The target is a YdhG-like domain-containing protein from Chloroflexota, possibly a single domain of it: MKTIDTHGSFDDALAGSSDRVQGIARRLRELIADVYPDVVEVPWPKQRIIGYGVGPKKMSEHFCYIGAHREYANLGFYYGTDLPDPEGLMEGTGKKLRHIKVRDAEGIGQSPLRNYIQLALDERKQALGLEK

The starting design is a 74-residue minibinder: GKMTRKEIRKSLVKAVIEEMKKVGMLTELTADEIIKLVNDAFAKYEGVKEANKEQFEKLYDNVYNEVLEAILEQ

Backbone model:
Amino acid sequence: MKTIDTHGSFDDALAGSSDRVQGIARRLRELIADVYPDVVEVPWPKQRIIGYGVGPKKMSEHFCYIGAHREYANLGFYYGTDLPDPEGLMEGTGKKLRHIKVRDAEGIGQSPLRNYIQLALDERKQALGLEK
Amino acid sequence: GKMTRKEIRKSLVKAVIEEMKKVGMLTELTADEIIKLVNDAFAKYEGVKEANKEQFEKLYDNVYNEVLEAILEQ
């Protein structure tokens, strides 16, 4: 995983969140890196998100983000409307953005979230012509 | 107590702005533009005539996320 901390750190993007919410975010970070070890991570503390992509560009190369909230972390998908939603977990009304609210750190590694991250990665690779 | 629809809208506007100020969120949007985003998001909940505290918190979470998504898509 390559981190570009030009705007601040992973911890900066979580500042002020509870230990519980920060724990959820760290487990999601681990899951994203396990799905795609070459992922590019870009924290955006002013927006309280951490972006994850095949490259550093937020709107074209990022496939998901972690967003810190008071009671949960969002696992967000920049192109969520283009993804299948096999478990019916996605929420949101944005033009392309969708998210899953993650309220518990336990079971993240064995949850359907791994499949959603893989689907988002595959969509971005396909869109950018990076698959053979 | 339950909040009326008018009270819900006003409380959503206040809560979103306060949270953005509290967490230091920067945006090129004016306060009026943020208010418009909150109102547009809440307009999608036409069936909500009143809310208790728990119902309000769920609605706030959804409205805040819609405003955040709108900001991220700029």

The site spans target strands bearing I49, Y65, N74, H99 and K101, neighbouring loops, and the K46–R48 segment. Binder helix 3 lies across the strands and loops, while helix 1 and the following loop meet K46–R48. All structures and binding outcomes here are computed, not measured. Each round makes substitutions in the incumbent, the best binder so far.

Round 1 makes V23→T in helix 1, where valine rests against target R48. The substitution yields a tighter predicted binder and is kept. Threonine retains that contact, while binder L26 loses its packing and backbone hydrogen bond with target K46. A hydroxyl may suit this polar edge, but the contacts do not explain the gain.

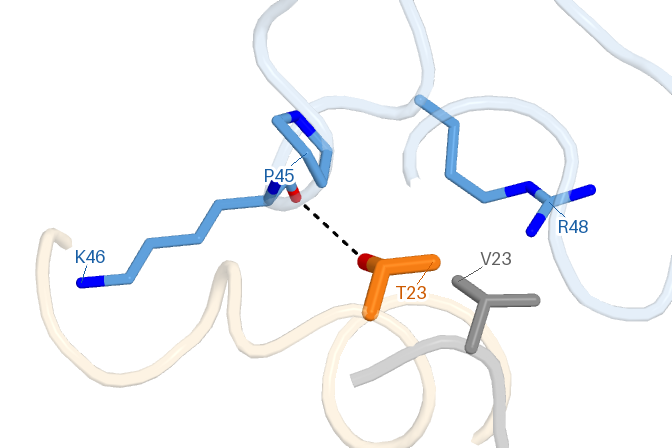
V23→T, with the old side chain gray, the new one orange, and target P45, K46 and R48 blue. Throughout, dashed lines are the polar contacts of just the one model drawn; the discussion ignores those that don't recur across predictions.

Round 2 combines Y60→K, D61→T and L72→S in helix 3. Y60 has no stable partner; D61 hydrogen-bonds to target H69 and Y72 and forms a salt bridge with K101; L72 nestles among target Q47, I49, Y65 and L97. Versus the incumbent, the variant is predicted to be much the weaker binder. It cannot be placed reliably, perhaps because both a charge pair and nonpolar packing are removed.

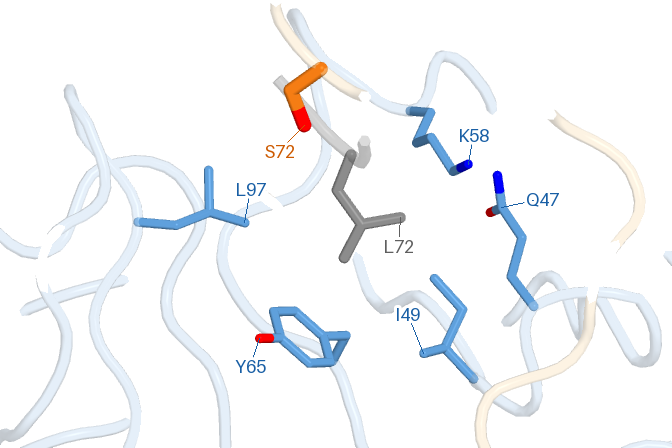
L72→S overlaid on the earlier pose, near target Q47, I49, Y65 and L97.

Round 3 pairs E57→Q, at a helix 3 position without a steady contact, with D61→L, replacing the partner of target K101. Predicted affinity stands far below that of the incumbent. No dependable pose emerges. Leucine cannot reproduce the aspartate's polar bonds, though either substitution could be responsible.

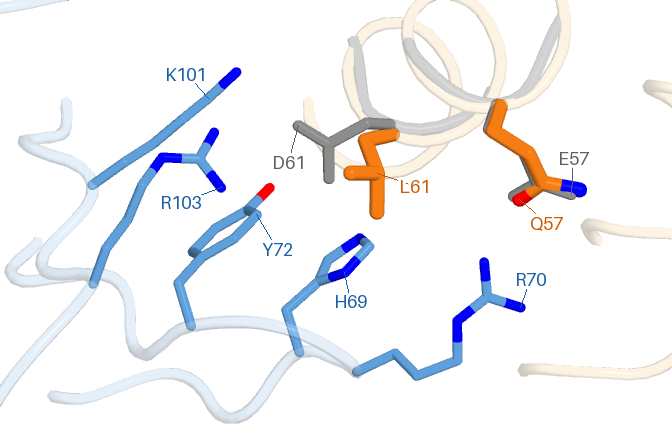
D61→L and E57→Q overlaid on the earlier pose, near target H69, R70, Y72 and K101.

Round 4 introduces S11→A and E19→L in helix 1, where neither original residue consistently touches the target. The computed strength of binding grows, and both are carried forward. A11 makes no lasting contact, but L19 lies against target R48, plausibly along its aliphatic stem. Binder T23 gains packing and T27 a hydrogen bond with target K46, and binder N65 adds a bond to target H69. The two substitutions' contributions cannot be separated.

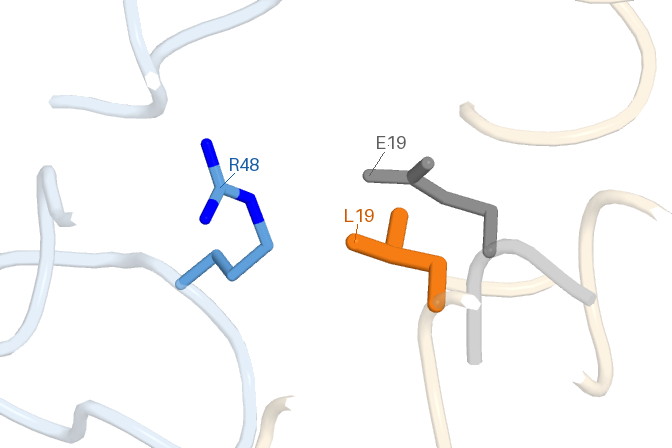
E19→L beside target R48.

Round 5 makes T23→Q, M25→P and N65→G. T23 touches target K46 and R48, and loop residue M25 touches target K46 and Q47. N65, in helix 3, hydrogen-bonds to target H69, Y72 and N74 and leans on H99. The model suggests that this set severely hinders recognition. The binding mode becomes uncertain; glycine removes the side-chain bonds and may weaken the helix, while proline may distort the loop.

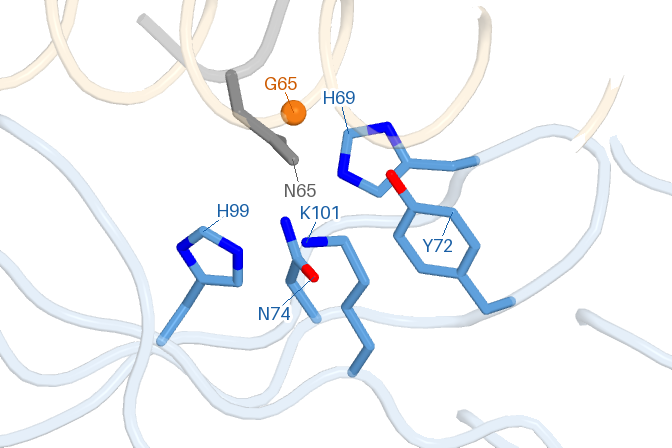
N65→G with target H69, Y72, N74 and H99.

Round 6 tests N65→Q alone, lengthening the amide in that hydrogen-bond network. The binder is predicted to hold the target far more loosely than the incumbent does. Glutamine trades target Y72 for Y65, and binder T23 and T27 lose their bonds to target K46. In this background, the extra reach may unsettle the other end of the interface.

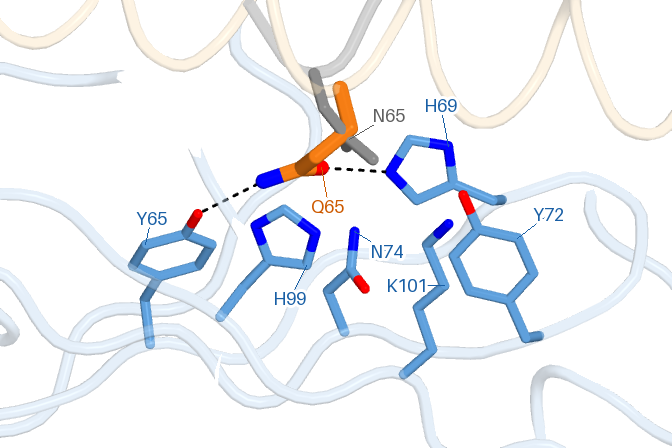
N65→Q with target Y65, H69, Y72 and N74.

Round 7 makes E66→D, shortening a helix 3 residue that rests on target T93. This yields a much looser binder in the prediction. Aspartate only grazes T93, binder L19 and T23 leave target R48, and T23 loses its bond to the target K46 backbone. The shorter acid may fit poorly with the binder's present arrangement.

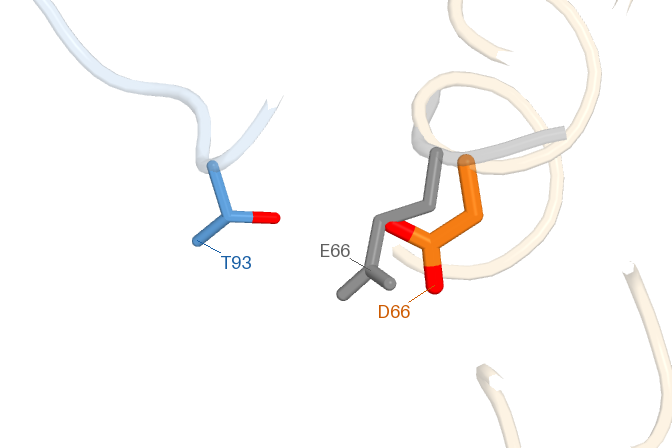
E66→D beside target T93.

Round 8 joins N65→Q and E66→D, altering the neighbours that face target N74 and T93. Against the incumbent, this variant is expected to be by far the weaker binder. Q65 again bonds to target Y65, H69 and N74, D66 scarcely reaches target T93, and binder M25 parts from target K46. Neither substitution appears to compensate for the other.

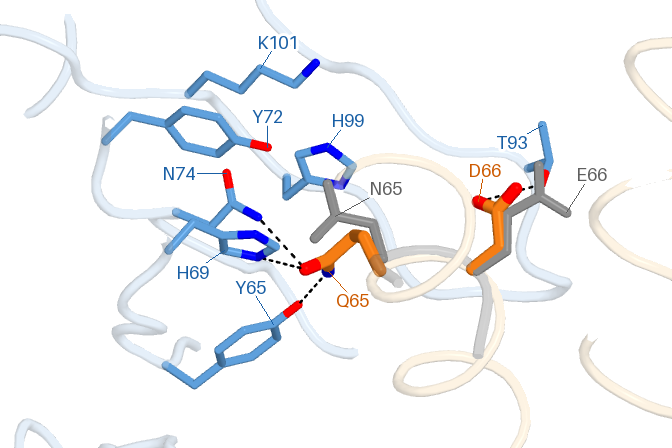
N65→Q and E66→D with target Y65, H69, N74 and T93.

Round 9 combines M25→Q, at the loop contact with target K46 and Q47, and N65→Y, at the central amide. Modelled affinity falls far below the incumbent's. No convincing complex forms. Tyrosine may be too bulky here, although losing methionine could also matter.

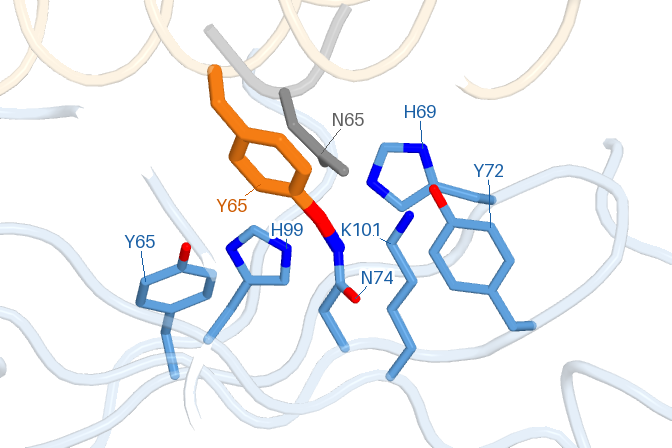
N65→Y with target H69, Y72, N74 and H99.

Round 10 makes T27→I and D61→G. Loop residue T27 hydrogen-bonds to target K46, and D61 now simply rests against target Y72. The predicted strength of binding shrinks sharply. The pose is unresolved, possibly reflecting the missing hydroxyl, a more flexible helix 3, or both.

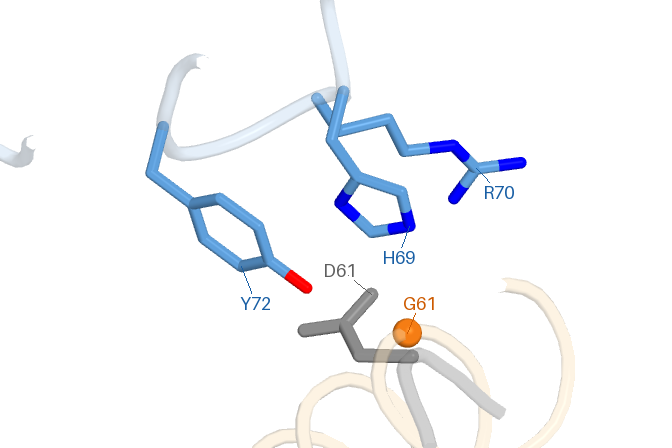
D61→G with target H69, R70 and Y72.

Round 11 tests I35→E in helix 2, where isoleucine has no regular target partner. The model suggests that it greatly impairs recognition. Glutamate has no partner either, yet binder L19 leaves target R48, and binder T23 and T27 lose their bonds to target K46. The effect seems indirect, perhaps through altered helix packing.

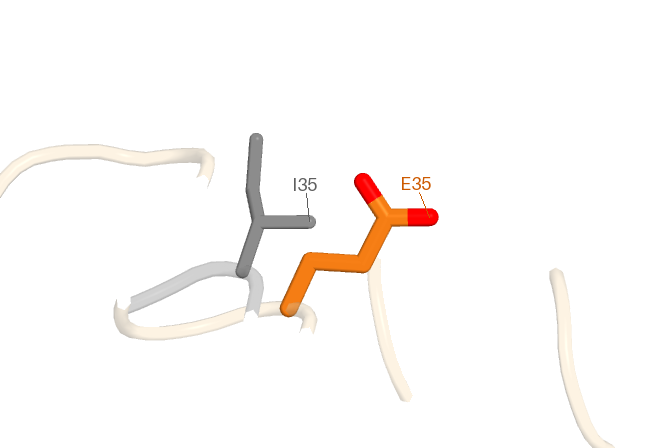
I35→E, with no target residue close enough to draw.

Round 12 makes E57→A, replacing a glutamate that now forms a salt bridge with target R70. The binder is expected to hold on more loosely than the incumbent. Alanine loses the contact and the pose shifts: binder L29 and T30 reach target Q47 and K46, respectively, while binder L19 and T23 let go of target R48 and K46. The charge pair probably helps orient the binder.

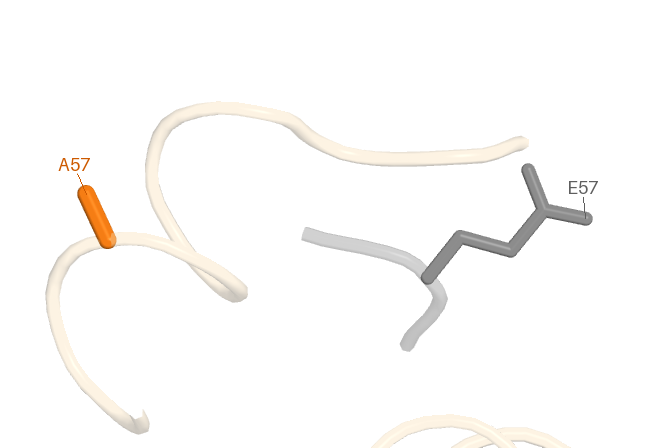
E57→A, with the old binder overlaid on the new pose and no target residue near enough to draw.

Round 13 pairs E57→K, opposite target R70, with L72→F, among target Q47, I49, Y65 and L97. The pair yields a far looser predicted binder. Its placement is uncertain; charge repulsion and crowding by the ring are both plausible causes.

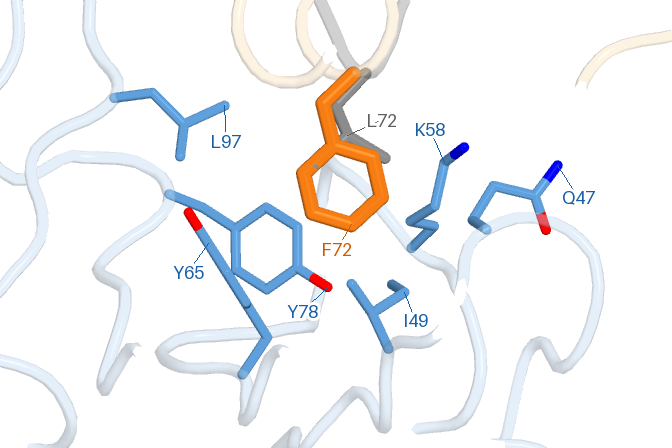
L72→F with target Q47, I49, Y65 and L97.

Round 14 makes T27→W and E69→W. T27 bonds to target K46, while E69, in helix 3, bonds to target H99 and lies against L97. Versus the incumbent, the variant is computed to be much weaker. It finds no reliable orientation, perhaps because large rings cannot stand in for these smaller polar groups.

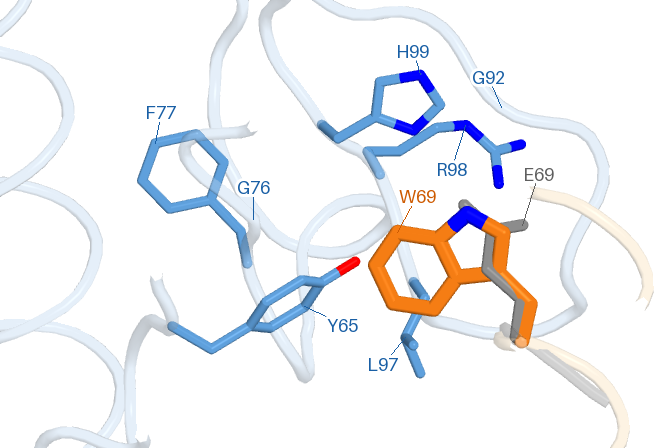
E69→W overlaid on the earlier pose, near target Y65, L97 and H99.

Round 15 combines I35→E, away from the interface, with N65→Q, at the amide bonded to target H69, Y72 and N74. Predicted affinity stands above that of the incumbent, and both are kept. Q65 bonds to target Y65, H69 and N74 and presses against H69 as well as H99; E35 remains without a target partner. Each substitution alone is strongly unfavourable in the same background, so the benefit belongs to the pair, though the contacts do not show why.

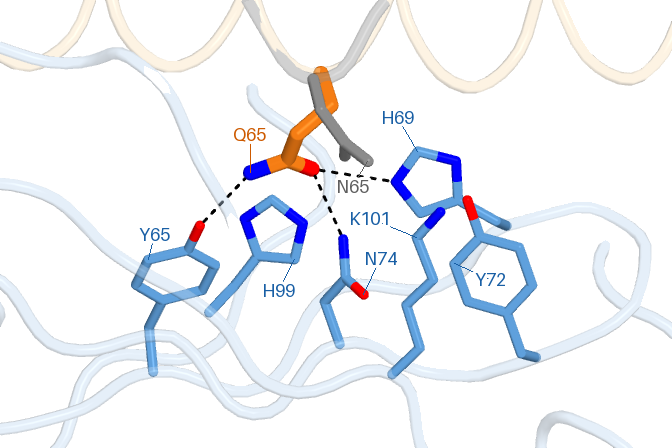
N65→Q with target Y65, H69, N74 and H99.

Round 16 makes L29→V in the loop and V38→I in helix 2, neither position being in steady contact with the target. Computed binding strength drops steeply. There is no trustworthy pose to explain this, but the binder's internal packing may be disturbed.

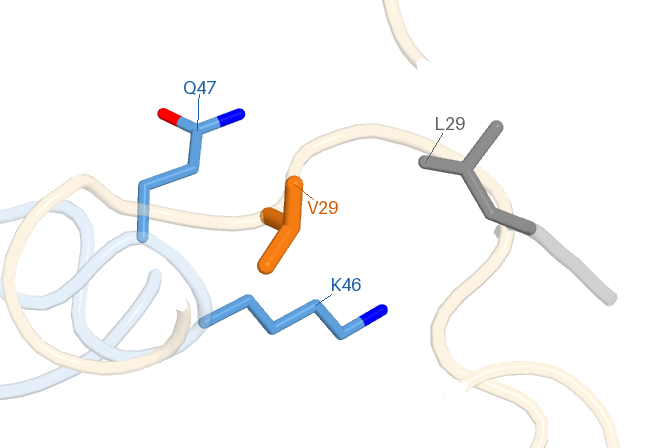
L29→V overlaid on the earlier pose, near target K46 and Q47.

Round 17 combines L29→V, Q55→E and E66→D. L29 and helix 3 residue Q55 lack stable target contacts, and E66 now only brushes target T93. The model suggests that the set enhances recognition, and all three are kept. D66 hydrogen-bonds to target T93, while V29 and E55 stay off the interface. That bond, absent in rounds 7 and 8, may depend on the surrounding substitutions, and added negative charge may suit this basic site. No single change can be credited.

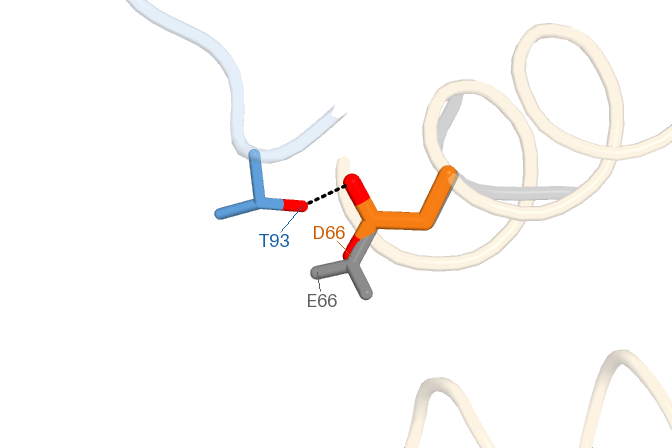
E66→D beside target T93.

The round 17 design is the best overall and is predicted to bind far better than the start, with a confidently modelled interface. It carries S11→A, E19→L, V23→T, L29→V, I35→E, Q55→E, N65→Q and E66→D: GKMTRKEIRKALVKAVIELMKKTGMLTEVTADEIEKLVNDAFAKYEGVKEANKEEFEKLYDNVYQDVLEAILEQ

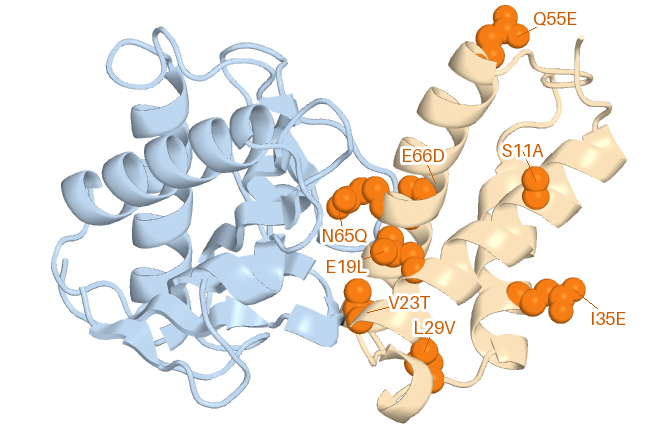
The final complex, with the target pale blue, the binder pale orange, and side chains that differ from the start as orange spheres.

The predictions favour a binder whose helix 3 offers acids and amides to this basic, polar site. Binder E57 pairs with target R70, D61 rests on target H69, N62 bonds to target K101, and Q65 bonds to target Y65, H69 and N74. Binder K44 and D66 bond to target T93, E69 to target H99, and E73 to the target backbone at K95–L97. Leucines supply packing, with L68 against target Q47 and L72 against target I49 and L97. Along target K46–R48, the favoured design presents nonpolar L19 and M25, small hydroxyl-bearing T23 and T27, and acidic E28.

The predictions disfavour removing the acid at binder position 57. They also go against variants that replace D61 or T27, put serine or phenylalanine at 72, glycine or tyrosine at 65, or tryptophan at 69, although these occur only alongside other substitutions. Binder E35, Q65 and D66 are favoured only in particular combinations and should not be assumed to help individually.